# Fitting a Minibinder to a Sulfurtransferase Surface

A patch of β-strands and loops that mixes oily side chains with exposed charges poses a chemical problem. A binder must cover the nonpolar parts while giving polar groups partners as good as the water they lose. Here the patch belongs to a rhodanese-related sulfurtransferase from Acidobacteriota, possibly a single domain of it, and the binder has 65 residues.

Target sequence: MALEVEQIRSLEMSELNLITKLADWYSQQCNGEWEHRSGIDIGTLDNPGWILKVNLRETPLEAVKFEPISATKGESDWIDCQKRDGQFVGAGDPSKLALILEHFLRFAGKL

Starting binder: SEEKRRARELQRREAEKIMEKYPGDKEAAVEALNDLMDEFVRKYGLTSAYRDVALYKAEYAERNQ

The two are predicted to dock like this:
Amino acid sequence: MALEVEQIRSLEMSELNLITKLADWYSQQCNGEWEHRSGIDIGTLDNPGWILKVNLRETPLEAVKFEPISATKGESDWIDCQKRDGQFVGAGDPSKLALILEHFLRFAGKL
Amino acid sequence: SEEKRRARELQRREAEKIMEKYPGDKEAAVEALNDLMDEFVRKYGLTSAYRDVALYKAEYAERNQ
Repeated sequence: MALEVEQIRSLEMSELNLITKLADWYSQQCNGEWEHRSGIDIGTLDNPGWILKVNLRETPLEAVKFEPISATKGESDWIDCQKRDGQFVGAGDPSKLALILEHFLRFAGKL
Repeated sequence: SEEKRRARELQRREAEKIMEKYPGDKEAAVEALNDLMDEFVRKYGLTSAYRDVALYKAEYAERNQ
């Protein structure tokens, strides 16, 4: 019982770390101009899934190479992350939001 | 919608042409499939393209083993 509760708390803190780290990265980029050009967009896809777009222009990540990630086991188990057109673009099935965030944050040097 | 269904059909046909155009050149095929994805999202709002193009990349890899 006590070990299971501690494991659950550890997982919850890990997931909160992803959200907090994304928010911290966002705050570091805010300078009165960058954030007015769609700094971070998170949305759902109707097929279904998640999409994360992060504006990399005029950030330290603009010049950093991202090794593209693409993996699929079918229509219900897929992820695709890439850097294109000055953006990080990560998309995946409904179970992939945390993994998309993890890939971005690793790229950004925050994990 | 009917327009998005027709767009998905066109996307599939274009993806097939891309996969046939670049046998044995994975980098060129993947780049062209990514361009196709961006085009259909931009022109048709076809957000299913993110999933469909990921599936096309896997299909290309399987065909070229």

Nothing here is measured in a laboratory: all structures and binding effects are computed predictions.

At the start, the binder's second helix faces target Gln82 and Arg84, while its third runs past target Leu45, Asn47, Trp78 and Asp80. Each step mutates the parent, meaning the best binder so far, and is judged against it.

## Step 1

How does Ser48 to Thr affect the binder compared with its parent?

It is predicted to outperform the parent. In the third helix, either residue rests against target Asn47 and forms a backbone hydrogen bond with it. Farther along, binder Leu55 gains contact with target Glu75, and binder Ala58 with target Thr72. The added methyl may subtly reseat the helix. Thr48 is carried forward.

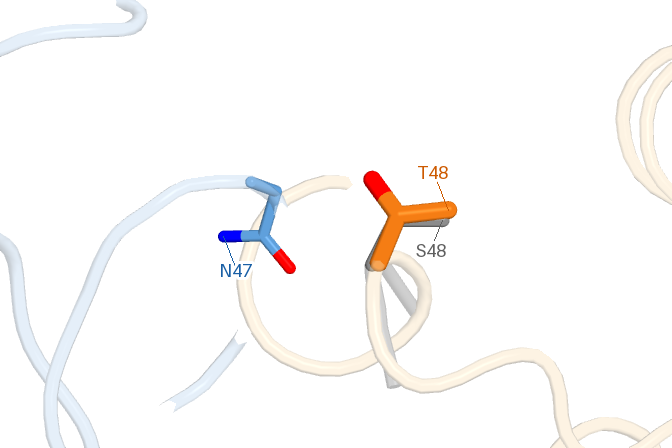
Ser48 to Thr beside target Asn47, with the old side chain in gray, the new in orange and target residues in blue. Each close-up shows one of several predicted models, with close polar atoms joined by dashes; the text goes by what most predictions agree on, which may be fewer bonds.

## Step 2

Does binding go up, go down or stay flat after Ala58 to Ser?

Down, by prediction. Both side chains touch target Thr72 from the third helix, so the contacts leave the loss unexplained. Serine's lower preference for helices may contribute. Ala58 stays.

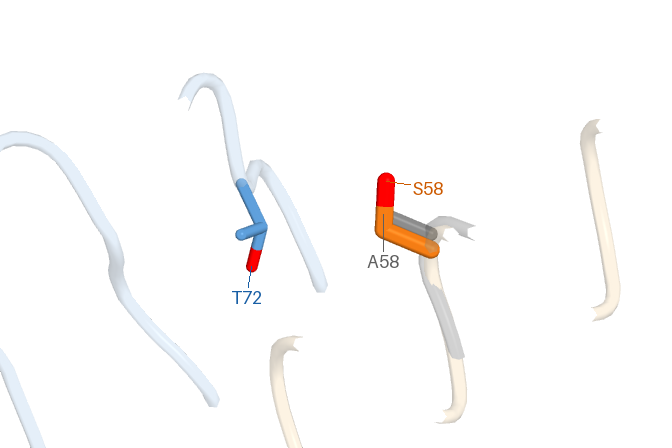
Ala58 to Ser beside target Thr72.

## Step 3

With Met37 to Ile and Thr47 to Trp, is the binder tighter or looser than its parent?

Much looser, as modelled. In the parent, Met37 in the second helix grazes target Gln82, and Thr47 in the third skims target Leu45, Asp46 and Asn47. The variant has no reliable bound arrangement. The large indole may crowd that edge of the site, but branched isoleucine could also be responsible. Neither is kept.

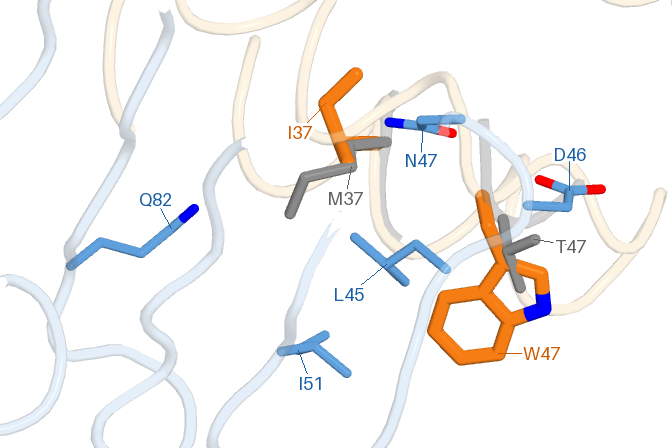
Thr47 to Trp and Met37 to Ile, with target Leu45, Asp46, Asn47, Ile51 and Gln82.

## Step 4

How does Arg51 to His compare with the parent?

It probably underperforms, according to the prediction. Both third-helix residues lie against target Asn47, Glu75 and Trp78, and both hydrogen-bond to Asn47, arginine using its backbone. Binder Ala54 gains contact with target Asp80, but binder Leu55 and Ala58 lose their contacts with target Gly74, Glu75 and Thr72. The shorter, mostly neutral histidine may hold this part of the helix less well. Arg51 stays.

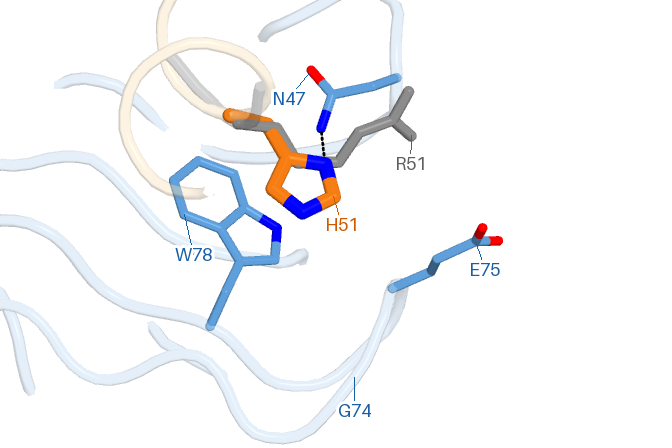
Arg51 to His among target Asn47, Gly74, Glu75 and Trp78.

## Step 5

Up, down or flat: where does binding go after Thr47 to Glu and Arg51 to Tyr?

Up, in the model. Where threonine only skimmed the surface, Glu47 settles against target Leu45 and Asp46 and hydrogen-bonds to the Asp46 backbone, despite the nearby like charge. Tyr51 gives up arginine's hold on target Asn47 and lies against Gly74, Glu75 and Trp78. Arg8, in the binder's first helix, gains a salt bridge to target Glu75.

These gains apparently outweigh the loss of binder Leu55's contacts with target Gly74 and Glu75, and of a hydrogen bond from binder Tyr50 to target Lys53. The mutations cannot be credited separately, and both are carried forward.

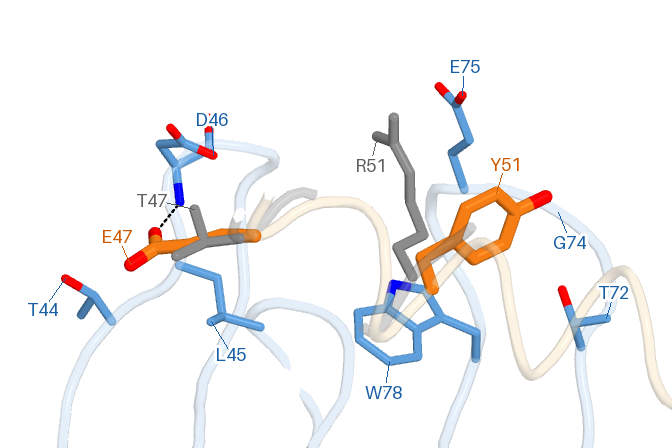
Arg51 to Tyr and Thr47 to Glu, with target Leu45, Asp46, Gly74, Glu75 and Trp78.

## Step 6

Do Asn34 to His and Lys57 to Arg make a tighter or a looser binder?

Looser, by prediction. In the second helix, His34 trades asparagine's hydrogen bond to target Gln82 for one to Asp80, while touching Gln82 and Arg84. In the third, Arg57 rests on target Ser70 and lacks lysine's salt bridge to Asp80. Preserving a charge need not preserve its pairing, though either mutation could cause the loss. The parent stands.

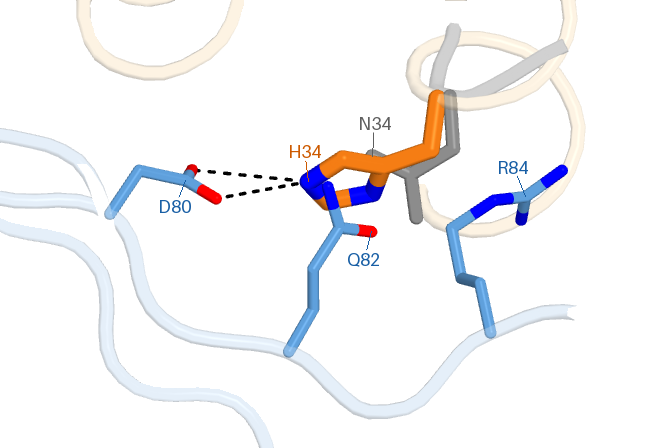
Asn34 to His near target Asp80, Gln82 and Arg84.

## Step 7

What do Arg8 to Ala and Tyr51 to Trp do relative to the parent?

The variant is predicted to underperform badly. Trp51 retains tyrosine's contacts and adds hydrogen bonds to target Thr72 and the Gly74 backbone. Ala8, however, has no lasting contact in place of the salt bridge to target Glu75. That loss may outweigh the new bonds, or the larger ring may carry its own cost. Both are dropped.

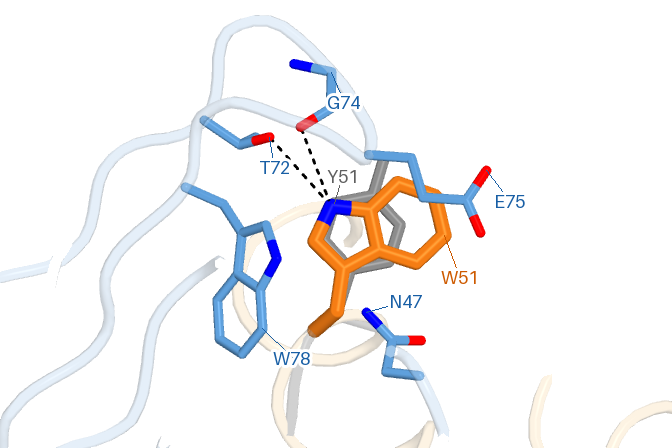
Tyr51 to Trp among target Asn47, Thr72, Gly74, Glu75 and Trp78.

## Step 8

Does binding rise, fall or hold after Glu47 to Ala and Tyr51 to Ser?

It falls steeply in the prediction. Ala47 still touches target Leu45 but loses the packing and hydrogen bond at Asp46. Ser51 reaches target Trp78 but no longer Gly74 or Glu75. Shrinking both side chains probably leaves too much surface uncovered. The parent is retained.

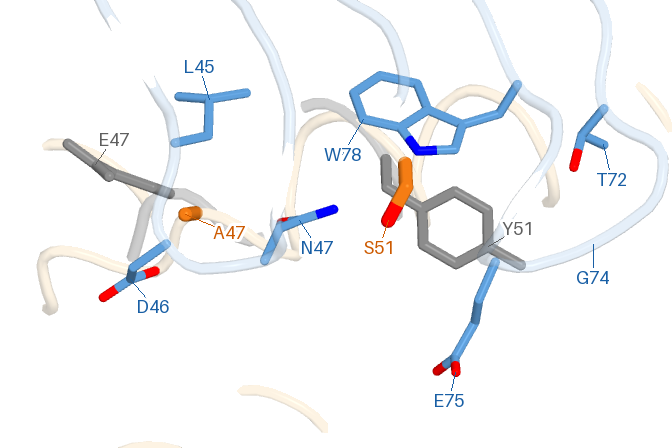
Glu47 to Ala and Tyr51 to Ser, with target Leu45, Asp46, Gly74, Glu75 and Trp78.

## Step 9

Is the variant with Met37 to Glu and Tyr50 to Leu tighter or looser?

Far looser, as computed, with no trustworthy placement on the target. The parent's Tyr50, in the third helix, nestles among target Leu45, Ile51, Trp78 and Ala91. Leucine may fill that hydrophobic patch poorly, while Glu37 replaces a marginal contact with target Gln82 by adding charge to an already acidic helix. Either could matter, and neither is kept.

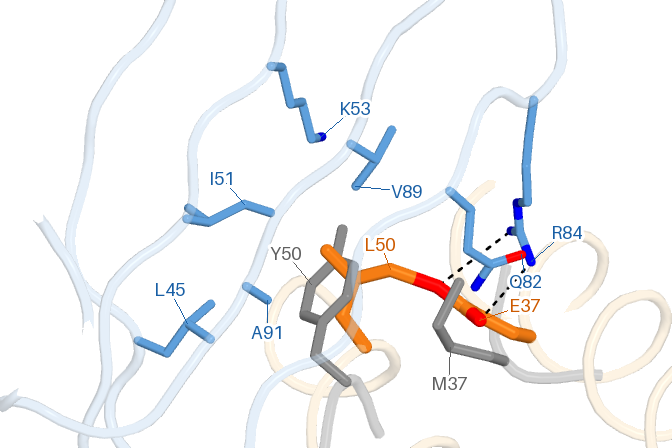
Tyr50 to Leu and Met37 to Glu, with target Leu45, Ile51, Gln82, Arg84 and Ala91.

## Step 10

How does the binder fare with Met37 to Asn and Lys57 to Gln?

It is expected to fall far short of the parent. Asn37 loses even methionine's light touch on target Gln82. Gln57 hydrogen-bonds to target Ser70 in place of the salt bridge to Asp80. As in step 6, losing that bridge accompanies a decline, though again a second mutation clouds the cause. Both are discarded.

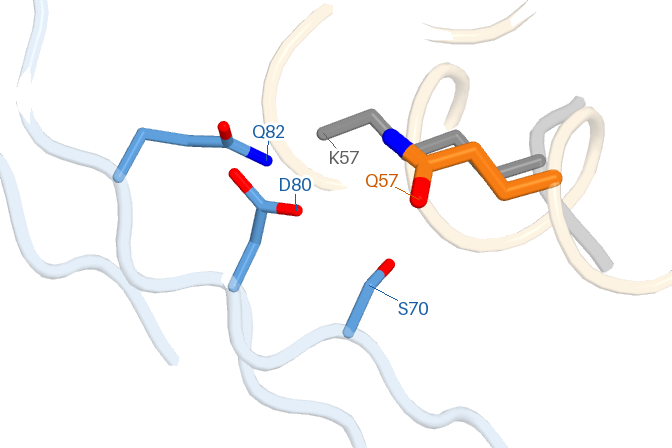
Lys57 to Gln near target Ser70, Asp80 and Gln82.

## Step 11

Up, down or flat after Arg8 to Ala and Ala54 to Pro?

Sharply down, by prediction, and no dependable complex emerges. The parent's Ala54 sits within the third helix, just brushing target Ser70, Ala71, Thr72, Ile79 and Asp80. Proline lacks the amide hydrogen a helix needs and may distort it, while Ala8 cannot form the bridge to target Glu75. The parent stands.

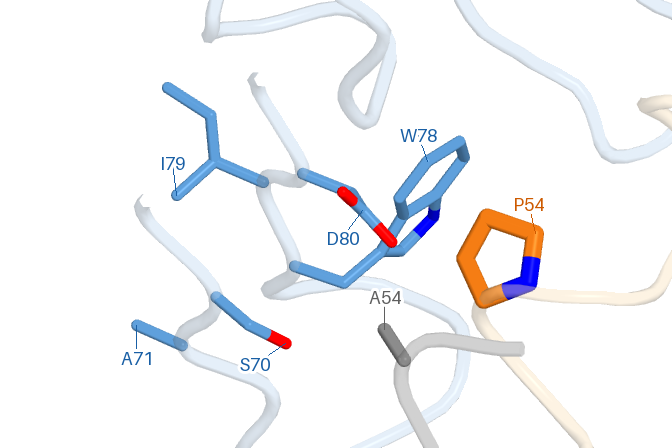
Ala54 to Pro facing target Ser70, Ala71, Trp78, Ile79 and Asp80.

## Step 12

Do Asn34 to Asp and Ala54 to Lys tighten or loosen binding?

They loosen it greatly in the model, which cannot place the binder with confidence. Lysine may be too long for alanine's spot against the target strands, even with Asp80 nearby. Aspartate also puts a charge where asparagine met target Gln82 and Arg84, so the blame cannot be assigned. Neither is kept.

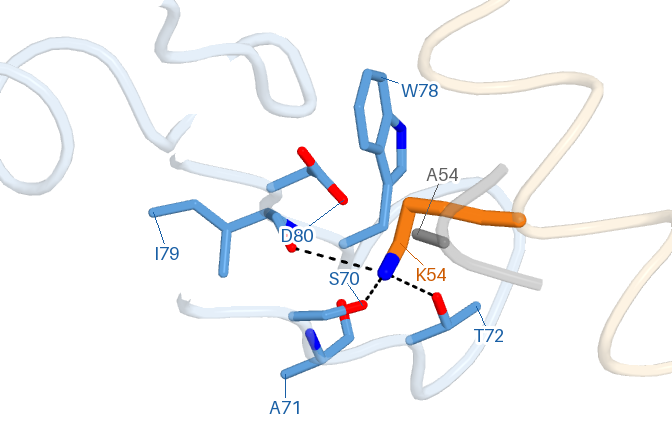
Ala54 to Lys facing target Ser70, Thr72, Trp78 and Asp80.

## Step 13

How does Asn34 to Asp alone compare with the parent?

It is predicted to perform far worse. Asp34 keeps the hydrogen bond to target Gln82 and the packing on Arg84, so the contacts offer no explanation. Another negative charge among binder Glu31, Asp35 and Asp38 may be unfavorable. This mutation could therefore account for much of the decline in step 12. Asn34 stays.

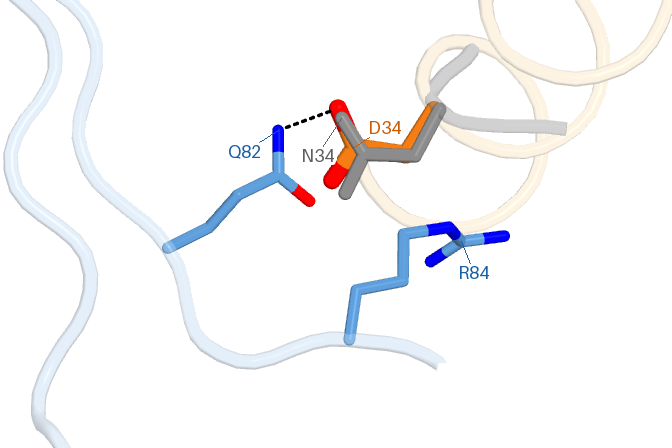
Asn34 to Asp beside target Gln82 and Arg84.

## Step 14

Which way does binding move after Val53 to Leu and Lys57 to Glu?

Far down, as computed, with no credible docked structure. In the parent's third helix, Val53 only grazes target Asp80, while Lys57 forms a salt bridge with it. Reversing that charge probably turns attraction into repulsion, although the larger leucine may contribute. Both are dropped.

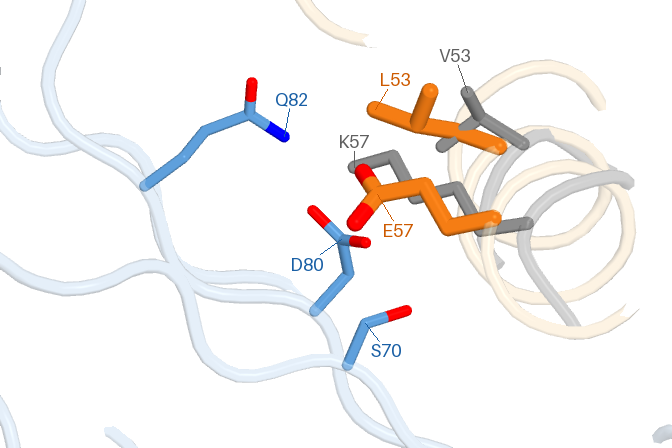
Lys57 to Glu and Val53 to Leu near target Ser70, Asp80 and Gln82.

## Step 15

Is the Tyr50 to Glu variant tighter or looser than the parent?

Much looser by prediction, and its position on the target is uncertain. A carboxylate replaces the ring that covers target Leu45, Ile51, Trp78 and Ala91. This lone mutation suggests that the patch needs nonpolar bulk, with burial of a charge adding to the cost. Tyr50 stays.

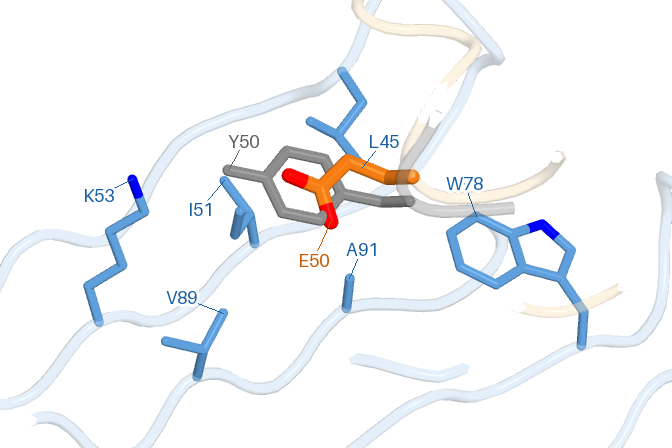
Tyr50 to Glu among target Leu45, Ile51, Lys53, Trp78 and Ala91.

## Step 16

What is the effect of Asn34 to Trp with Tyr51 to Leu?

The variant is predicted to underperform the parent. Trp34 keeps a hydrogen bond to target Gln82 and spreads over Pro68, Gln82 and Arg84. Leu51 retains target Glu75 and Trp78 but exchanges Gly74 for Asn47. Binder Tyr50 regains its hydrogen bond to target Lys53, yet the salt bridges from binder Lys4 and Arg8 to target Asp46 and Glu75 disappear. Losing the first helix's grip may outweigh the gains. Neither mutation is kept.

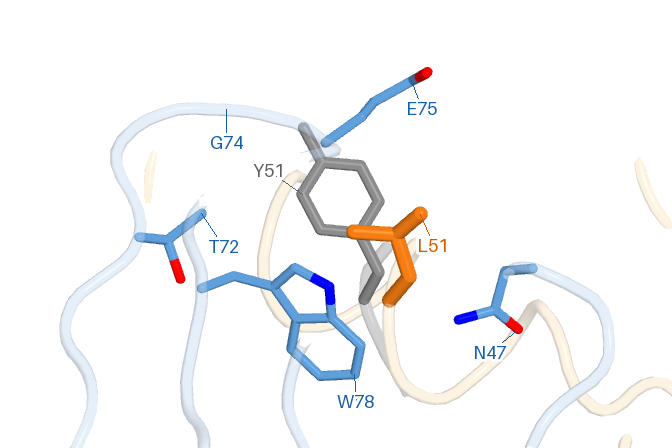
Tyr51 to Leu among target Asn47, Gly74, Glu75 and Trp78.

## Step 17

Does binding go up, go down or stay flat after Met37 to Arg and Thr48 to Ser?

Up, by prediction. Where methionine hardly reached target Gln82, Arg37 hydrogen-bonds to it and forms a salt bridge with Asp80, despite the like charge of nearby Arg84. Ser48 touches target Asn47 as threonine did. Binder Asn34 loses its hydrogen bond to target Gln82, but binder Tyr51 gains contact with target Thr72, and binder Ala54 gains a backbone hydrogen bond to Thr72 and packing on Asp80.

Arginine is the likelier contributor, though it is not tested alone. Both mutations are carried forward, undoing step 1.

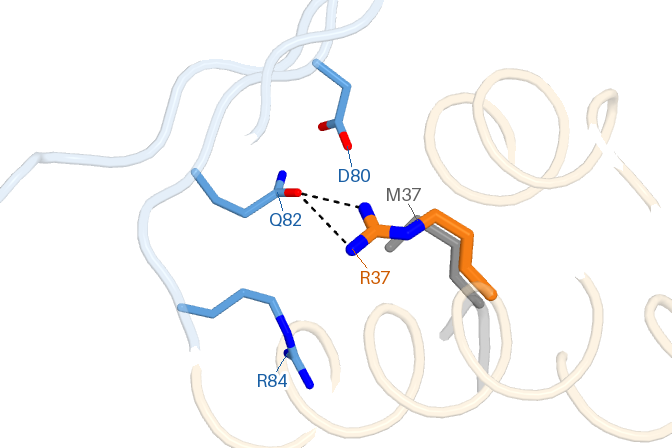
Met37 to Arg near target Asp80, Gln82 and Arg84.

## Step 18

Does Tyr50 to Thr give a tighter or a looser binder?

A far looser one in the model, without a convincing bound orientation. Threonine is probably too short to span target Leu45, Ile51, Trp78 and Ala91. Since it is neutral, this result and step 15 together point to loss of the tyrosine ring as the shared problem. Tyr50 stays.

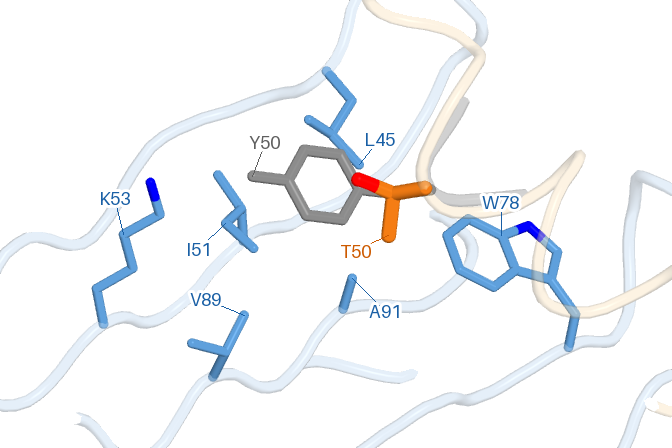
Tyr50 to Thr, laid onto the parent's pose, with target Leu45, Ile51, Trp78 and Ala91.

## Step 19

How do Glu47 to Asp and Tyr51 to Phe affect the binder relative to its parent?

It is predicted to do much worse. The shorter Asp47 still touches target Leu45 and Asp46 but loses the hydrogen bond to the Asp46 backbone. Phe51 keeps tyrosine's packing and adds target Asn47, but loses the parent's hydrogen bond to the Glu75 backbone. These conservative mutations suggest that reach and hydrogen bonding matter even when packing survives, though their effects cannot be separated. Neither is kept.

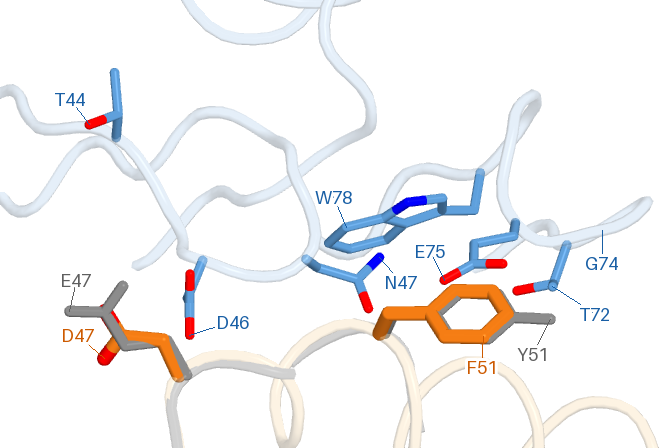
Tyr51 to Phe and Glu47 to Asp, with target Asp46, Asn47, Thr72, Gly74, Glu75 and Trp78.

## What this target wants

The best design overall comes from step 17. It differs from the start by Met37 to Arg, Thr47 to Glu and Arg51 to Tyr, and is predicted to bind far better, with a confidently modelled interface.

Final binder: SEEKRRARELQRREAEKIMEKYPGDKEAAVEALNDLRDEFVRKYGLESAYYDVALYKAEYAERNQ

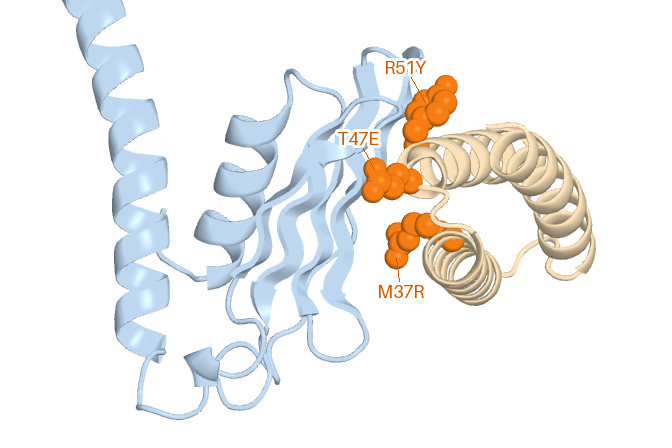
The final complex, with the target in pale blue, the binder in pale orange and side chains that differ from the start as orange spheres.

The predictions favor a large aromatic side chain at binder position 50, where tyrosine covers target Leu45, Ile51, Trp78 and Ala91. Beside it, they favor binder Tyr51 together with Glu47, which combine packing with hydrogen bonds to the target backbone at Glu75 and Asp46. Small alanines suit binder positions 54 and 58, while position 48 accommodates serine or threonine.

Around this center, the favored design pairs opposite charges. Binder Arg37 and Lys57 meet target Asp80, and binder Lys4 and Arg8 meet target Asp46 and Glu75. Binder Glu31, Asp35 and Asp38 surround target Arg84, although no step tests them. Neutral asparagine is preferred at binder position 34.

The predictions most clearly disfavor glutamate or threonine at binder position 50 and aspartate at 34. Paired mutations also caution against shortening binder residues 47 and 51, putting proline or a long side chain at 54, and breaking the salt bridges to target Glu75 and Asp80.